# How an antibody Fv fits the helix and strand of a Roadblock/LAMTOR2 domain

The surface this Fv covers is made of a helix with polar and hydrophobic side chains, a neighbouring strand with lysines at one end, and a short stretch near the N-terminus. It belongs to a Roadblock/LAMTOR2 domain-containing protein from Nitrososphaerota. All structures and binding effects here are computed, with nothing measured.

Target: MSRQHSPLDVCNQILEMDDSIRFVGRIKDKKVVAFARNTSKTPLLDSELGNMAHYWASIKAGVEEMFDGPLGKTNWMITAKEYVKLVTLFLDDGLLIFSLEVEADHDSIIKQIQNLNLSL

Starting Fv: VH: QVQLQQSGPRLVRPSQTLSLTCAISGDSVSRNFRPWSWIRQSPSRGLEWLGRTFYRNIWENEYAVSVKSRITVNPDTSRNQFTLQLNSVTPEDTALYYCAREATYYGDYAFDYWGQGTLVTVSS VL: QSALTQPASVSGSPGQSITISCTGTSSDVEFLDMATWYQQHPDKAPKVLLYYLSERASGVSSRFSGSKSGNTASLTISGLQAEDQADYHCSSSTDKDSAVFGGGTKLTVL

Folding the sequences together gives this model.
């Protein structure tokens, strides 16, 4: 353990960075090992649909590895939905998934989160 | 209301196969992203998760490391049930066996509905 | 031998608050970020109390609360009542097993 911060501590730290972040989940080996949500916002997905979304992100991550040789590693992906933006950030040992309000500046938020990764 | 009803023999001889069935009402064994587990309880080891089966785009199974070589958990979609087979049992497999539904969130592994329990004794 | 360690027993009087601990004892359970708590009365199946450390299952009294510090999760029961007398189990996932359980804690209400 390099820093004594749990996956949950990381999720909470990210969630507190910006009020436009609705949900943060940490995935390792296709398993959600921690998550945090902004309790002032009504969830858009129930637990069942949330589980499906995390599974799909894990499948996409696995498919992207096929292209790492010629294209390099995937940094992140974004899906822009009518009511939310879903971001998958690729880490060395898994994924970080978070959802944003549609008006959020995802480029800025992703950069801020990546700067935390340098300190983690 | 989801209910899990267990059935199967309560006495099994050493080296034989322990087989139990869990019938589901109020839900479907093939419900997408819904795992179905077997758990056992003994005074010496407490609660032990044994394995699960679930449909998640394909049928998947996961088994506890301690029993992986001897266990099979299978769904039966036509009867809406799932089964446990534990091969080559010894007296250490004597326990109260439960089937259980997982609460759906992968990585959560909470069990929100349980069968009534079946005490299985392994002795000669 | 369990990856999660609980005290064998705790006791309290009606109206008191008590805390039951659950500590990860191996690298397979480094943090209890997603710990689950169950209540089990004699001759009954376990019943889930808390998900995700602190989120109460439907119908569970607000007298039950959960938290963690490091690799130790805690279940707190406030306003102890006679019907709280039961066994309490914690669980978590590992890299290899979908669930591992603590050894259980017998709560006696005096």
């Amino acid at each position: 353990m390099s820093r004594q911060h749990s996956p949950l501590d990381v999720c909470n730290q990210i969630l507190e960075m910006d009020d436009s972040i609705r949900f943060v989940g940490r995935i390792k080996d296709k398993k959600v090992v921690a998550f945090a949500r902004n309790t002032s916002k009504t969830p858009l997905l129930d637990s069942e649909l949330g589980n499906m979304a995390h599974y799909w992100a894990s499948i996409k991550a696995g498919v992207e590895e096929m292209f790492d040789g010629p294209l390099g590693k995937t940094n992140w992906m974004i899906t822009a939905k009518e009511y939310v933006k879903l971001v998958t950030l690729f880490l060395d040992d898994g994924l970080l998934i978070f959802s944003l309000e549609v008006e959020a500046d995802h480029d800025s938020i992703i950069k801020q989160i990546q700067n935390l990764n340098l300190s983690l | 209301q989801v209910q899990l009803q267990q059935s199967g023999p309560r006495l099994v001889r050493p080296s034989q196969t322990l087989s139990l069935t869990c019938a589901i009402s109020g839900d479907s064994v093939s419900r997408n992203f819904r795992p179905w587990s077997w758990i056992r309880q003994s005074p010496s080891r407490g609660l032990e998760w044994l394995g699960r089966t679930f449909y998640r785009n394909i049928w998947e199974n996961e088994y506890a490391v301690s029993v992986k070589s001897r266990i099979t958990v299978n769904p039966d979609t036509s009867r809406n049930q799932f089964t446990l087979q534990l091969n080559s049992v010894t007296p250490e497999d004597t326990a109260l066996y439960y089937c259980a539904r997982e609460a759906t969130y992968y990585g959560d592994y909470a069990f929100d509905y349980w069968g009534q329990g079946t005490l299985v004794t392994v002795s000669s | 031998q369990s990856a999660l360690t609980q005290p064998a027993s705790v006791s309290g009087s009606p109206g008191q608050s008590i805390t039951i601990s659950c500590t990860g004892t191996s690298s397979d359970v480094e943090f209890l970020d997603m710990a689950t708590w169950y209540q089990q009365h004699p001759d009954k199946a376990p019943k889930v109390l808390l998900y995700y450390l602190s989120e109460r299952a439907s119908g569970v009294s607000s007298r039950f609360s959960g938290s963690k510090s490091g690799n130790t999760a805690s279940l707190t029961i406030s306003g102890l009542q006679a019907e709280d007398q039961a066994d309490y189990h914690c669980s978590s996932s590992t890299d290899k097993d979908s669930a591992v359980f603590g050894g259980g804690t017998k709560l006696t209400v005096l």

Numbering runs sequentially along each chain, so it differs from standard antibody schemes. Binder residues are marked heavy or light. Each variant is built on and compared with the reference, meaning the best design so far.

## The heavy-chain loops along the target helix

The first variant is heavy R31K + Y105F. Heavy Arg31, in CDR-H1, forms a salt bridge with target Glu48, while heavy Tyr105, in CDR-H3, rests against target Asn51. The predicted call: worse. The variant cannot be placed reliably on the target, so its contacts are unknown. Lysine keeps the charge but has less reach, and phenylalanine keeps the ring but lacks the hydroxyl. Either loss could matter.

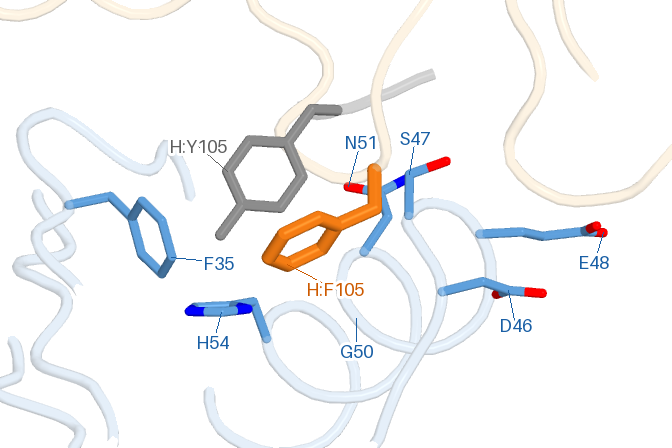
Heavy Y105F near target Ser47, Glu48 and Asn51, with the old side chain in gray, the new one in orange and target residues in blue. These views use one predicted model apiece and draw its polar contacts as dashes; the discussion ignores those that don't recur across predictions.

Heavy F33Y + Y106R alters two aromatics. Heavy Phe33 lies on target Met52 and Tyr55, and heavy Tyr106 spans the target's Lys30, Lys31 and Val32 and its helix residues Asn51, His54 and Tyr55. In predicted binding against the reference, the advantage goes to the reference by a wide margin. No dependable complex emerges. An arginine near two lysines may be repelled, or the added hydroxyl may fit poorly on the hydrophobic patch.

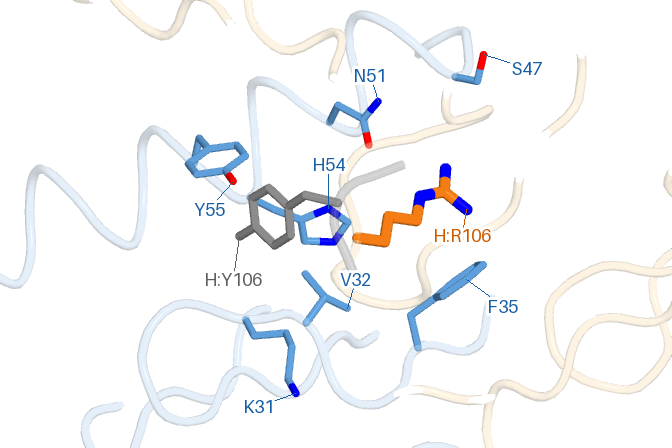
Heavy Y106R with target Lys31, Val32, Asn51, His54 and Tyr55.

Heavy Y105W + Y106P replaces both the tyrosine on target Asn51 and the one bridging strand and helix. Applied to this binder, the pair is predicted to be very detrimental to binding, and the bound arrangement is uncertain. Proline removes an aromatic ring and restricts the loop backbone, while tryptophan needs extra room. Their effects cannot be separated here.

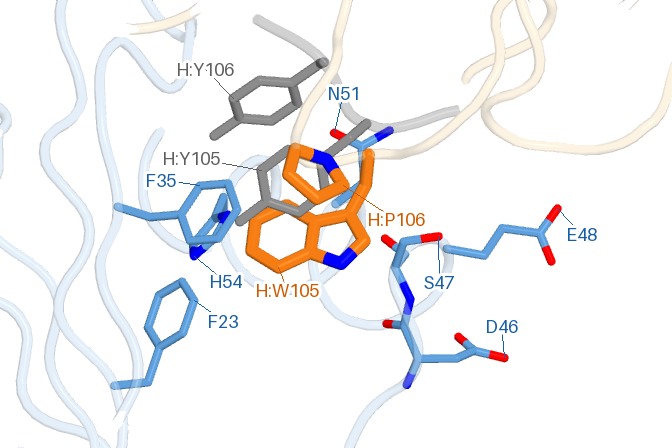
Heavy Y105W + Y106P laid onto the earlier design's pose, near target Phe35, Ser47, Asn51 and His54.

Heavy Y105R changes only the tyrosine that meets target Asn51. After this change, the binder is expected to hold the target far more loosely than the reference does. There is no trustworthy geometry to inspect, but a flexible, charged chain seems a poor substitute for a ring that may support the loop as well as touch the helix.

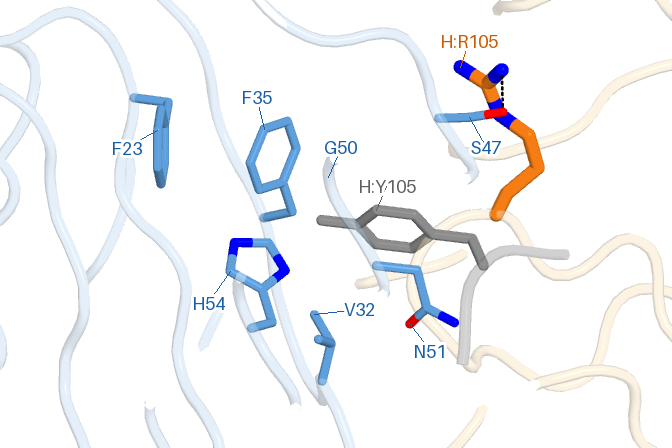
Heavy Y105R among target Phe35, Ser47, Gly50, Asn51 and His54.

Consider heavy R56F, in CDR-H2, where the arginine lies against target Tyr55. Relative to the reference, predicted affinity is sharply lowered. The variant finds no clear binding position, and the contacts do not explain why, since a phenyl ring could also lie against a tyrosine.

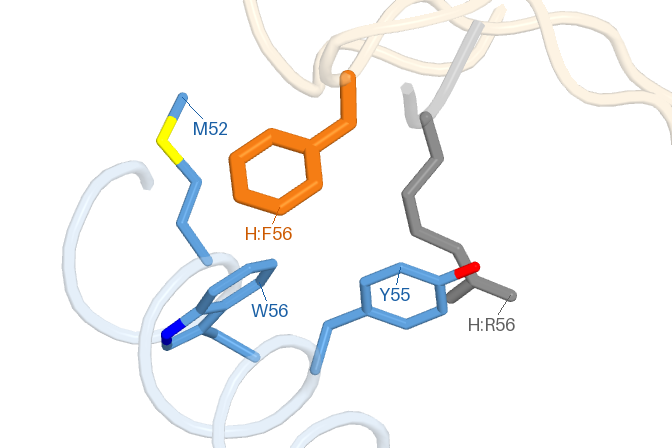
Heavy R56F beside target Met52, Tyr55 and Trp56.

## The strand and the N-terminal stretch

Heavy Y109F takes the hydroxyl off a CDR-H3 tyrosine that leans on target Lys31. The computed call: worse, so the starting design is still the reference. The new contacts are unresolved. Since the ring remains, the hydroxyl probably contributes, perhaps through a hydrogen bond.

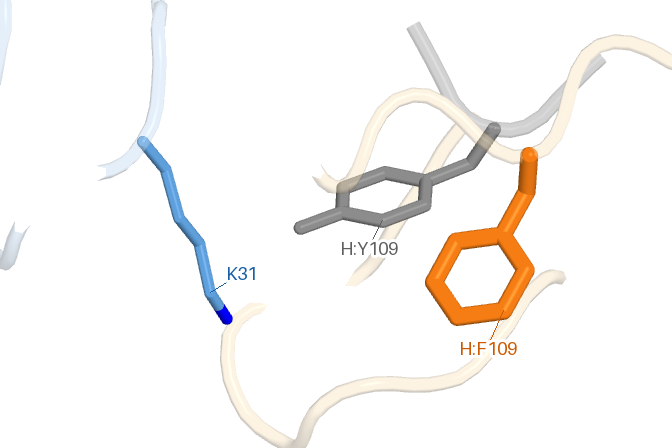
Heavy Y109F next to target Lys31.

Heavy D108A + light F31Y involves both chains. Heavy Asp108 has no steady contact with the target, while light Phe31, in CDR-L1, covers target Ser6 and Pro7. Set against the reference, the variant has the advantage in predicted binding, and both changes carry forward.

Light Tyr31 keeps those contacts and adds target His5. Heavy Ala108 still has no steady partner, but heavy Tyr106 now also reaches target Ser47 and Gly50. The gain could come from wider coverage of the N-terminal stretch, from CDR-H3 settling differently without the aspartate, or from both.

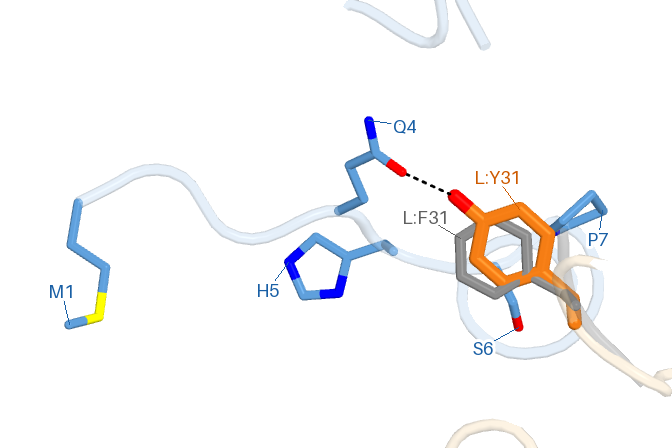
Light F31Y alongside target His5, Ser6 and Pro7.

## The helix face and the groove beside it

Heavy F33N puts a small amide in place of the ring that, in this reference, touches target Met52, Tyr55 and Trp56. The change is predicted to be highly detrimental to binding. No reliable placement results. Asparagine is probably too small and polar to cover a methionine and two aromatics.

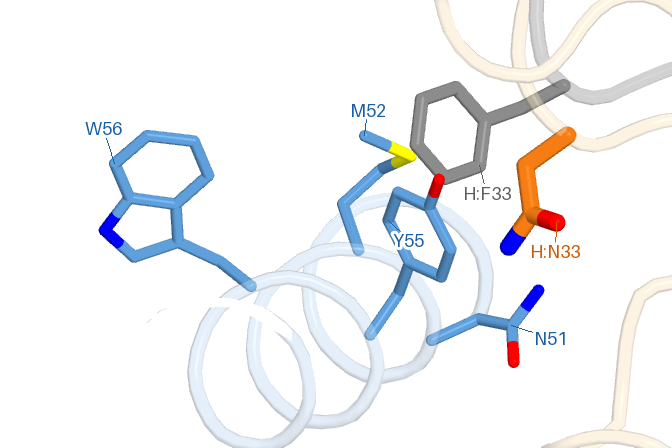
Heavy F33N facing target Asn51, Met52, Tyr55 and Trp56.

Heavy R56F now comes on top of heavy D108A + light F31Y, with the arginine still against target Tyr55. After this change, the modelled binder holds the target more tightly than the reference does, and it becomes the new reference.

Heavy Phe56 contacts target Met52, Tyr55 and Trp56. Heavy Phe54 also picks up target Tyr55 and heavy Tyr109 reaches target Val32, while heavy Asn57 leaves target Trp56. A ring suits this hydrophobic patch, yet the same change is strongly disfavored in the starting design. Plausibly the two intervening changes settle the complex enough for the ring to be useful.

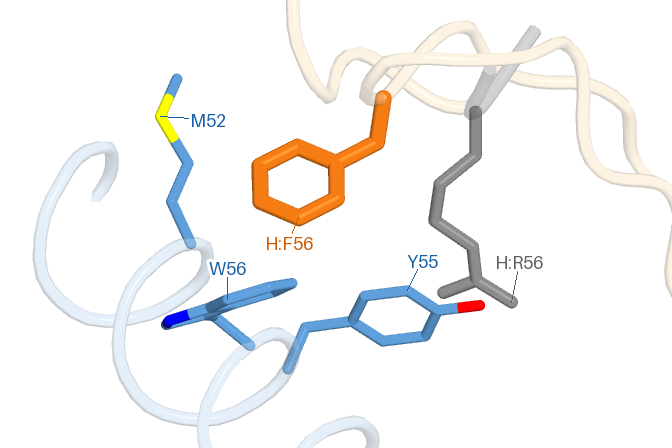
Heavy R56F with target Met52, Tyr55 and Trp56 around it.

Consider heavy R52Q, which neutralizes a CDR-H2 arginine sitting close to the like charge of target Lys31. Predicted affinity is lowered relative to the reference.

Heavy Gln52 makes no lasting target contact, and CDR-H3 shifts. Heavy Tyr106 loses target Phe23, Val32 and Phe35, while heavy Tyr105 takes up target Phe35 and Asn51 and heavy Thr104 meets target Ser47. The arginine may help position that loop, a role worth more than relief from repulsion.

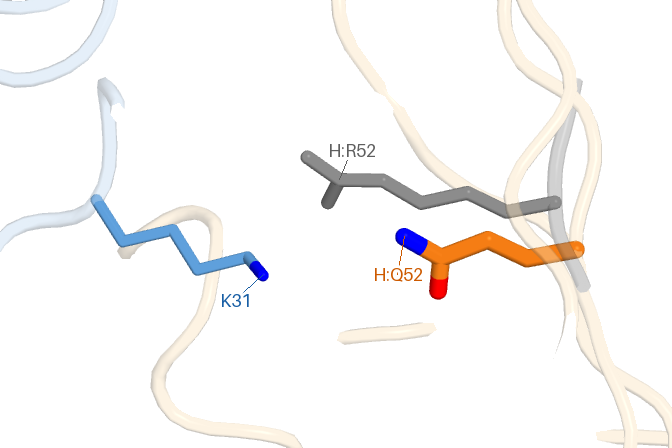
Heavy R52Q near target Lys31.

Heavy F33L puts an aliphatic side chain where the ring now meets target Asn51, Met52 and Tyr55. The predicted call: far worse. The complex is too uncertain to read. With leucine and asparagine both disfavored, the position seems to need the size and flat shape of phenylalanine as well as its hydrophobicity.

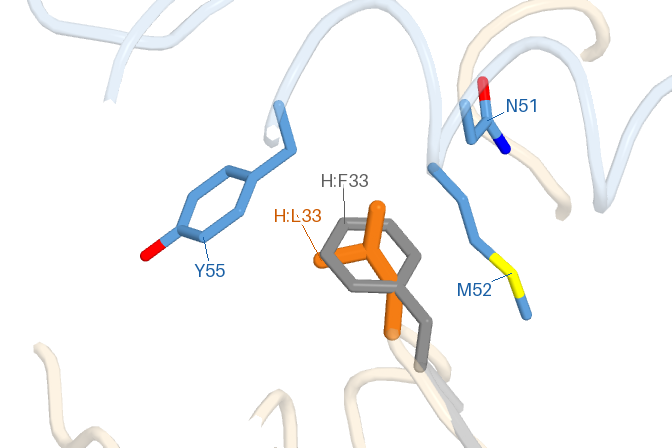
Heavy F33L opposite target Asn51, Met52 and Tyr55.

Heavy Y106Q replaces a ring now lodged between the target's strand residues Phe23, Val32 and Phe35 and its helix residues Ser47, Gly50, Asn51 and His54. Between variant and reference, the computed binding advantage lies with the reference.

Glutamine keeps only target Phe35, Gly50 and His54. Light Met34 also loses target Phe35, although heavy Thr104 gains a backbone hydrogen bond to target Ser47. The slimmer, polar side chain probably leaves the groove underfilled.

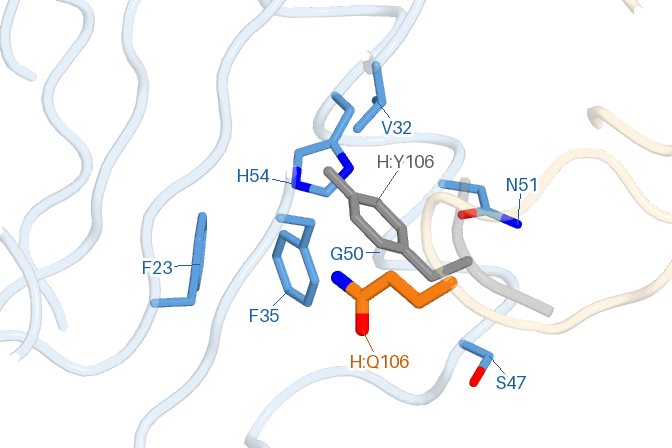
Heavy Y106Q among target Phe23, Val32, Phe35, Gly50 and His54.

## The edges of the site

Heavy N32D + light K96D introduces two carboxylates. Heavy Asn32 rests on target Met52, and light Lys96, in CDR-L3, only grazes target Lys31. Applied to this binder, the pair is predicted to be severely detrimental to binding.

Heavy Asp32 hardly reaches target Met52, and light Asp96 has no steady target contact. The salt bridge from heavy Glu62 to target Lys31 disappears, heavy Phe54 leaves target Tyr55, and heavy Tyr106 leaves target Phe23. Heavy Tyr105 moves onto target Val32 and Phe35, and heavy Thr104 onto target Ser47. The added negative charge may reseat the interface, but neither change can be singled out.

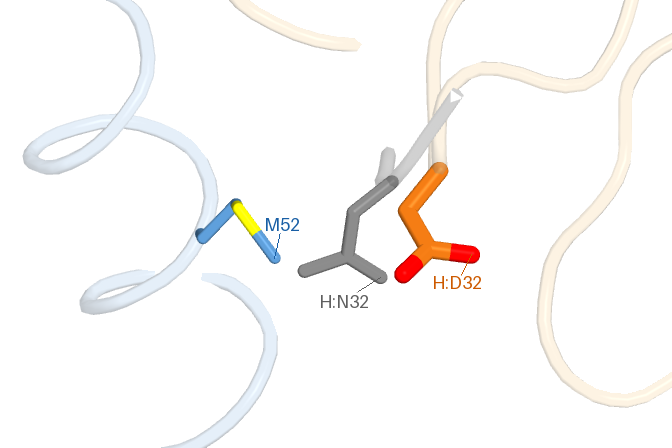
Heavy N32D beside target Met52.

Heavy R34S shortens a CDR-H1 arginine that bridges to target Glu48 in the starting design but only brushes it in this reference. After the change, the binder is predicted to hold on about as tightly as the reference does, and the arginine stays. Serine has no steady target contact, and heavy Thr104 loses a backbone hydrogen bond to target Asn51. Both lost interactions appear to contribute little here.

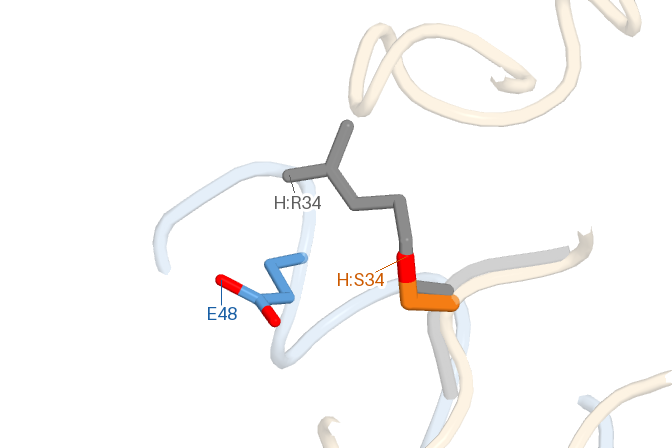
Heavy R34S near target Glu48.

Consider light L53Y, at a CDR-L2 leucine with no consistent target contact. Relative to the reference, predicted affinity is raised, and the change is kept. Light Tyr53 lies against target Leu8, which light Asp33 also touches. The longer side chain probably covers hydrophobic surface that leucine cannot reach.

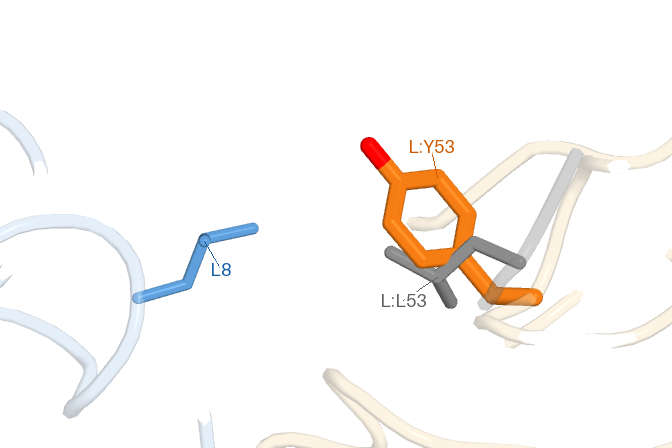
Light L53Y next to target Leu8.

## The interface as a whole

The best design overall carries heavy R56F + D108A and light F31Y + L53Y. It is predicted to bind far better than the start, with moderate confidence in the modelled interface.

Its sequence: VH: QVQLQQSGPRLVRPSQTLSLTCAISGDSVSRNFRPWSWIRQSPSRGLEWLGRTFYFNIWENEYAVSVKSRITVNPDTSRNQFTLQLNSVTPEDTALYYCAREATYYGAYAFDYWGQGTLVTVSS VL: QSALTQPASVSGSPGQSITISCTGTSSDVEYLDMATWYQQHPDKAPKVLLYYYSERASGVSSRFSGSKSGNTASLTISGLQAEDQADYHCSSSTDKDSAVFGGGTKLTVL

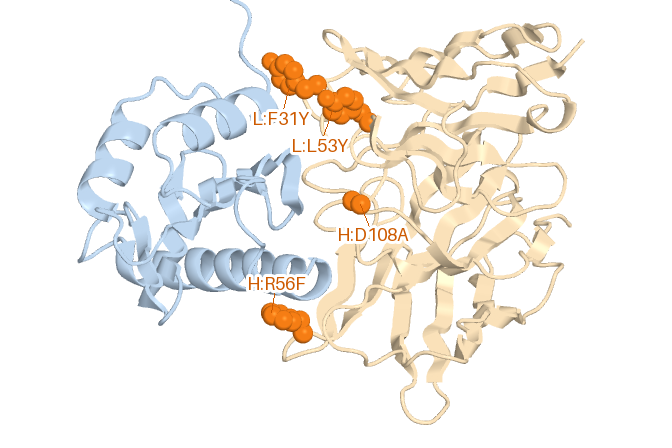
The final complex, with the target in pale blue, the binder in pale orange and side chains that differ from the start as orange spheres.

On the heavy chain, the predictions favor aromatic side chains. Phe33 and Phe56 cover the patch around target Met52 and Tyr55, although Phe56 is favored only once heavy D108A + light F31Y are present. Heavy Tyr106 fills the groove between helix and strands. Heavy Tyr109 hydrogen-bonds to the backbone of target Val32 in the final model, which fits the preference for its hydroxyl.

On the light chain, they favor Tyr53 against target Leu8, and Tyr31, tested only alongside heavy Ala108, over target His5 to Pro7. Light Asp33 hydrogen-bonds to the same stretch, light Met34 and Tyr52 cover target Phe35, and heavy Arg31 and Glu62 pair with target Glu48 and Lys31 respectively. None of these supporting residues is tested alone.

The predictions argue against smaller or non-aromatic residues at heavy 33 and 106, arginine at heavy 105, and paired aspartates at heavy 32 and light 96. Heavy 34 tolerates serine, whereas heavy 52 is predicted to do better as arginine than as glutamine, despite the like charge nearby.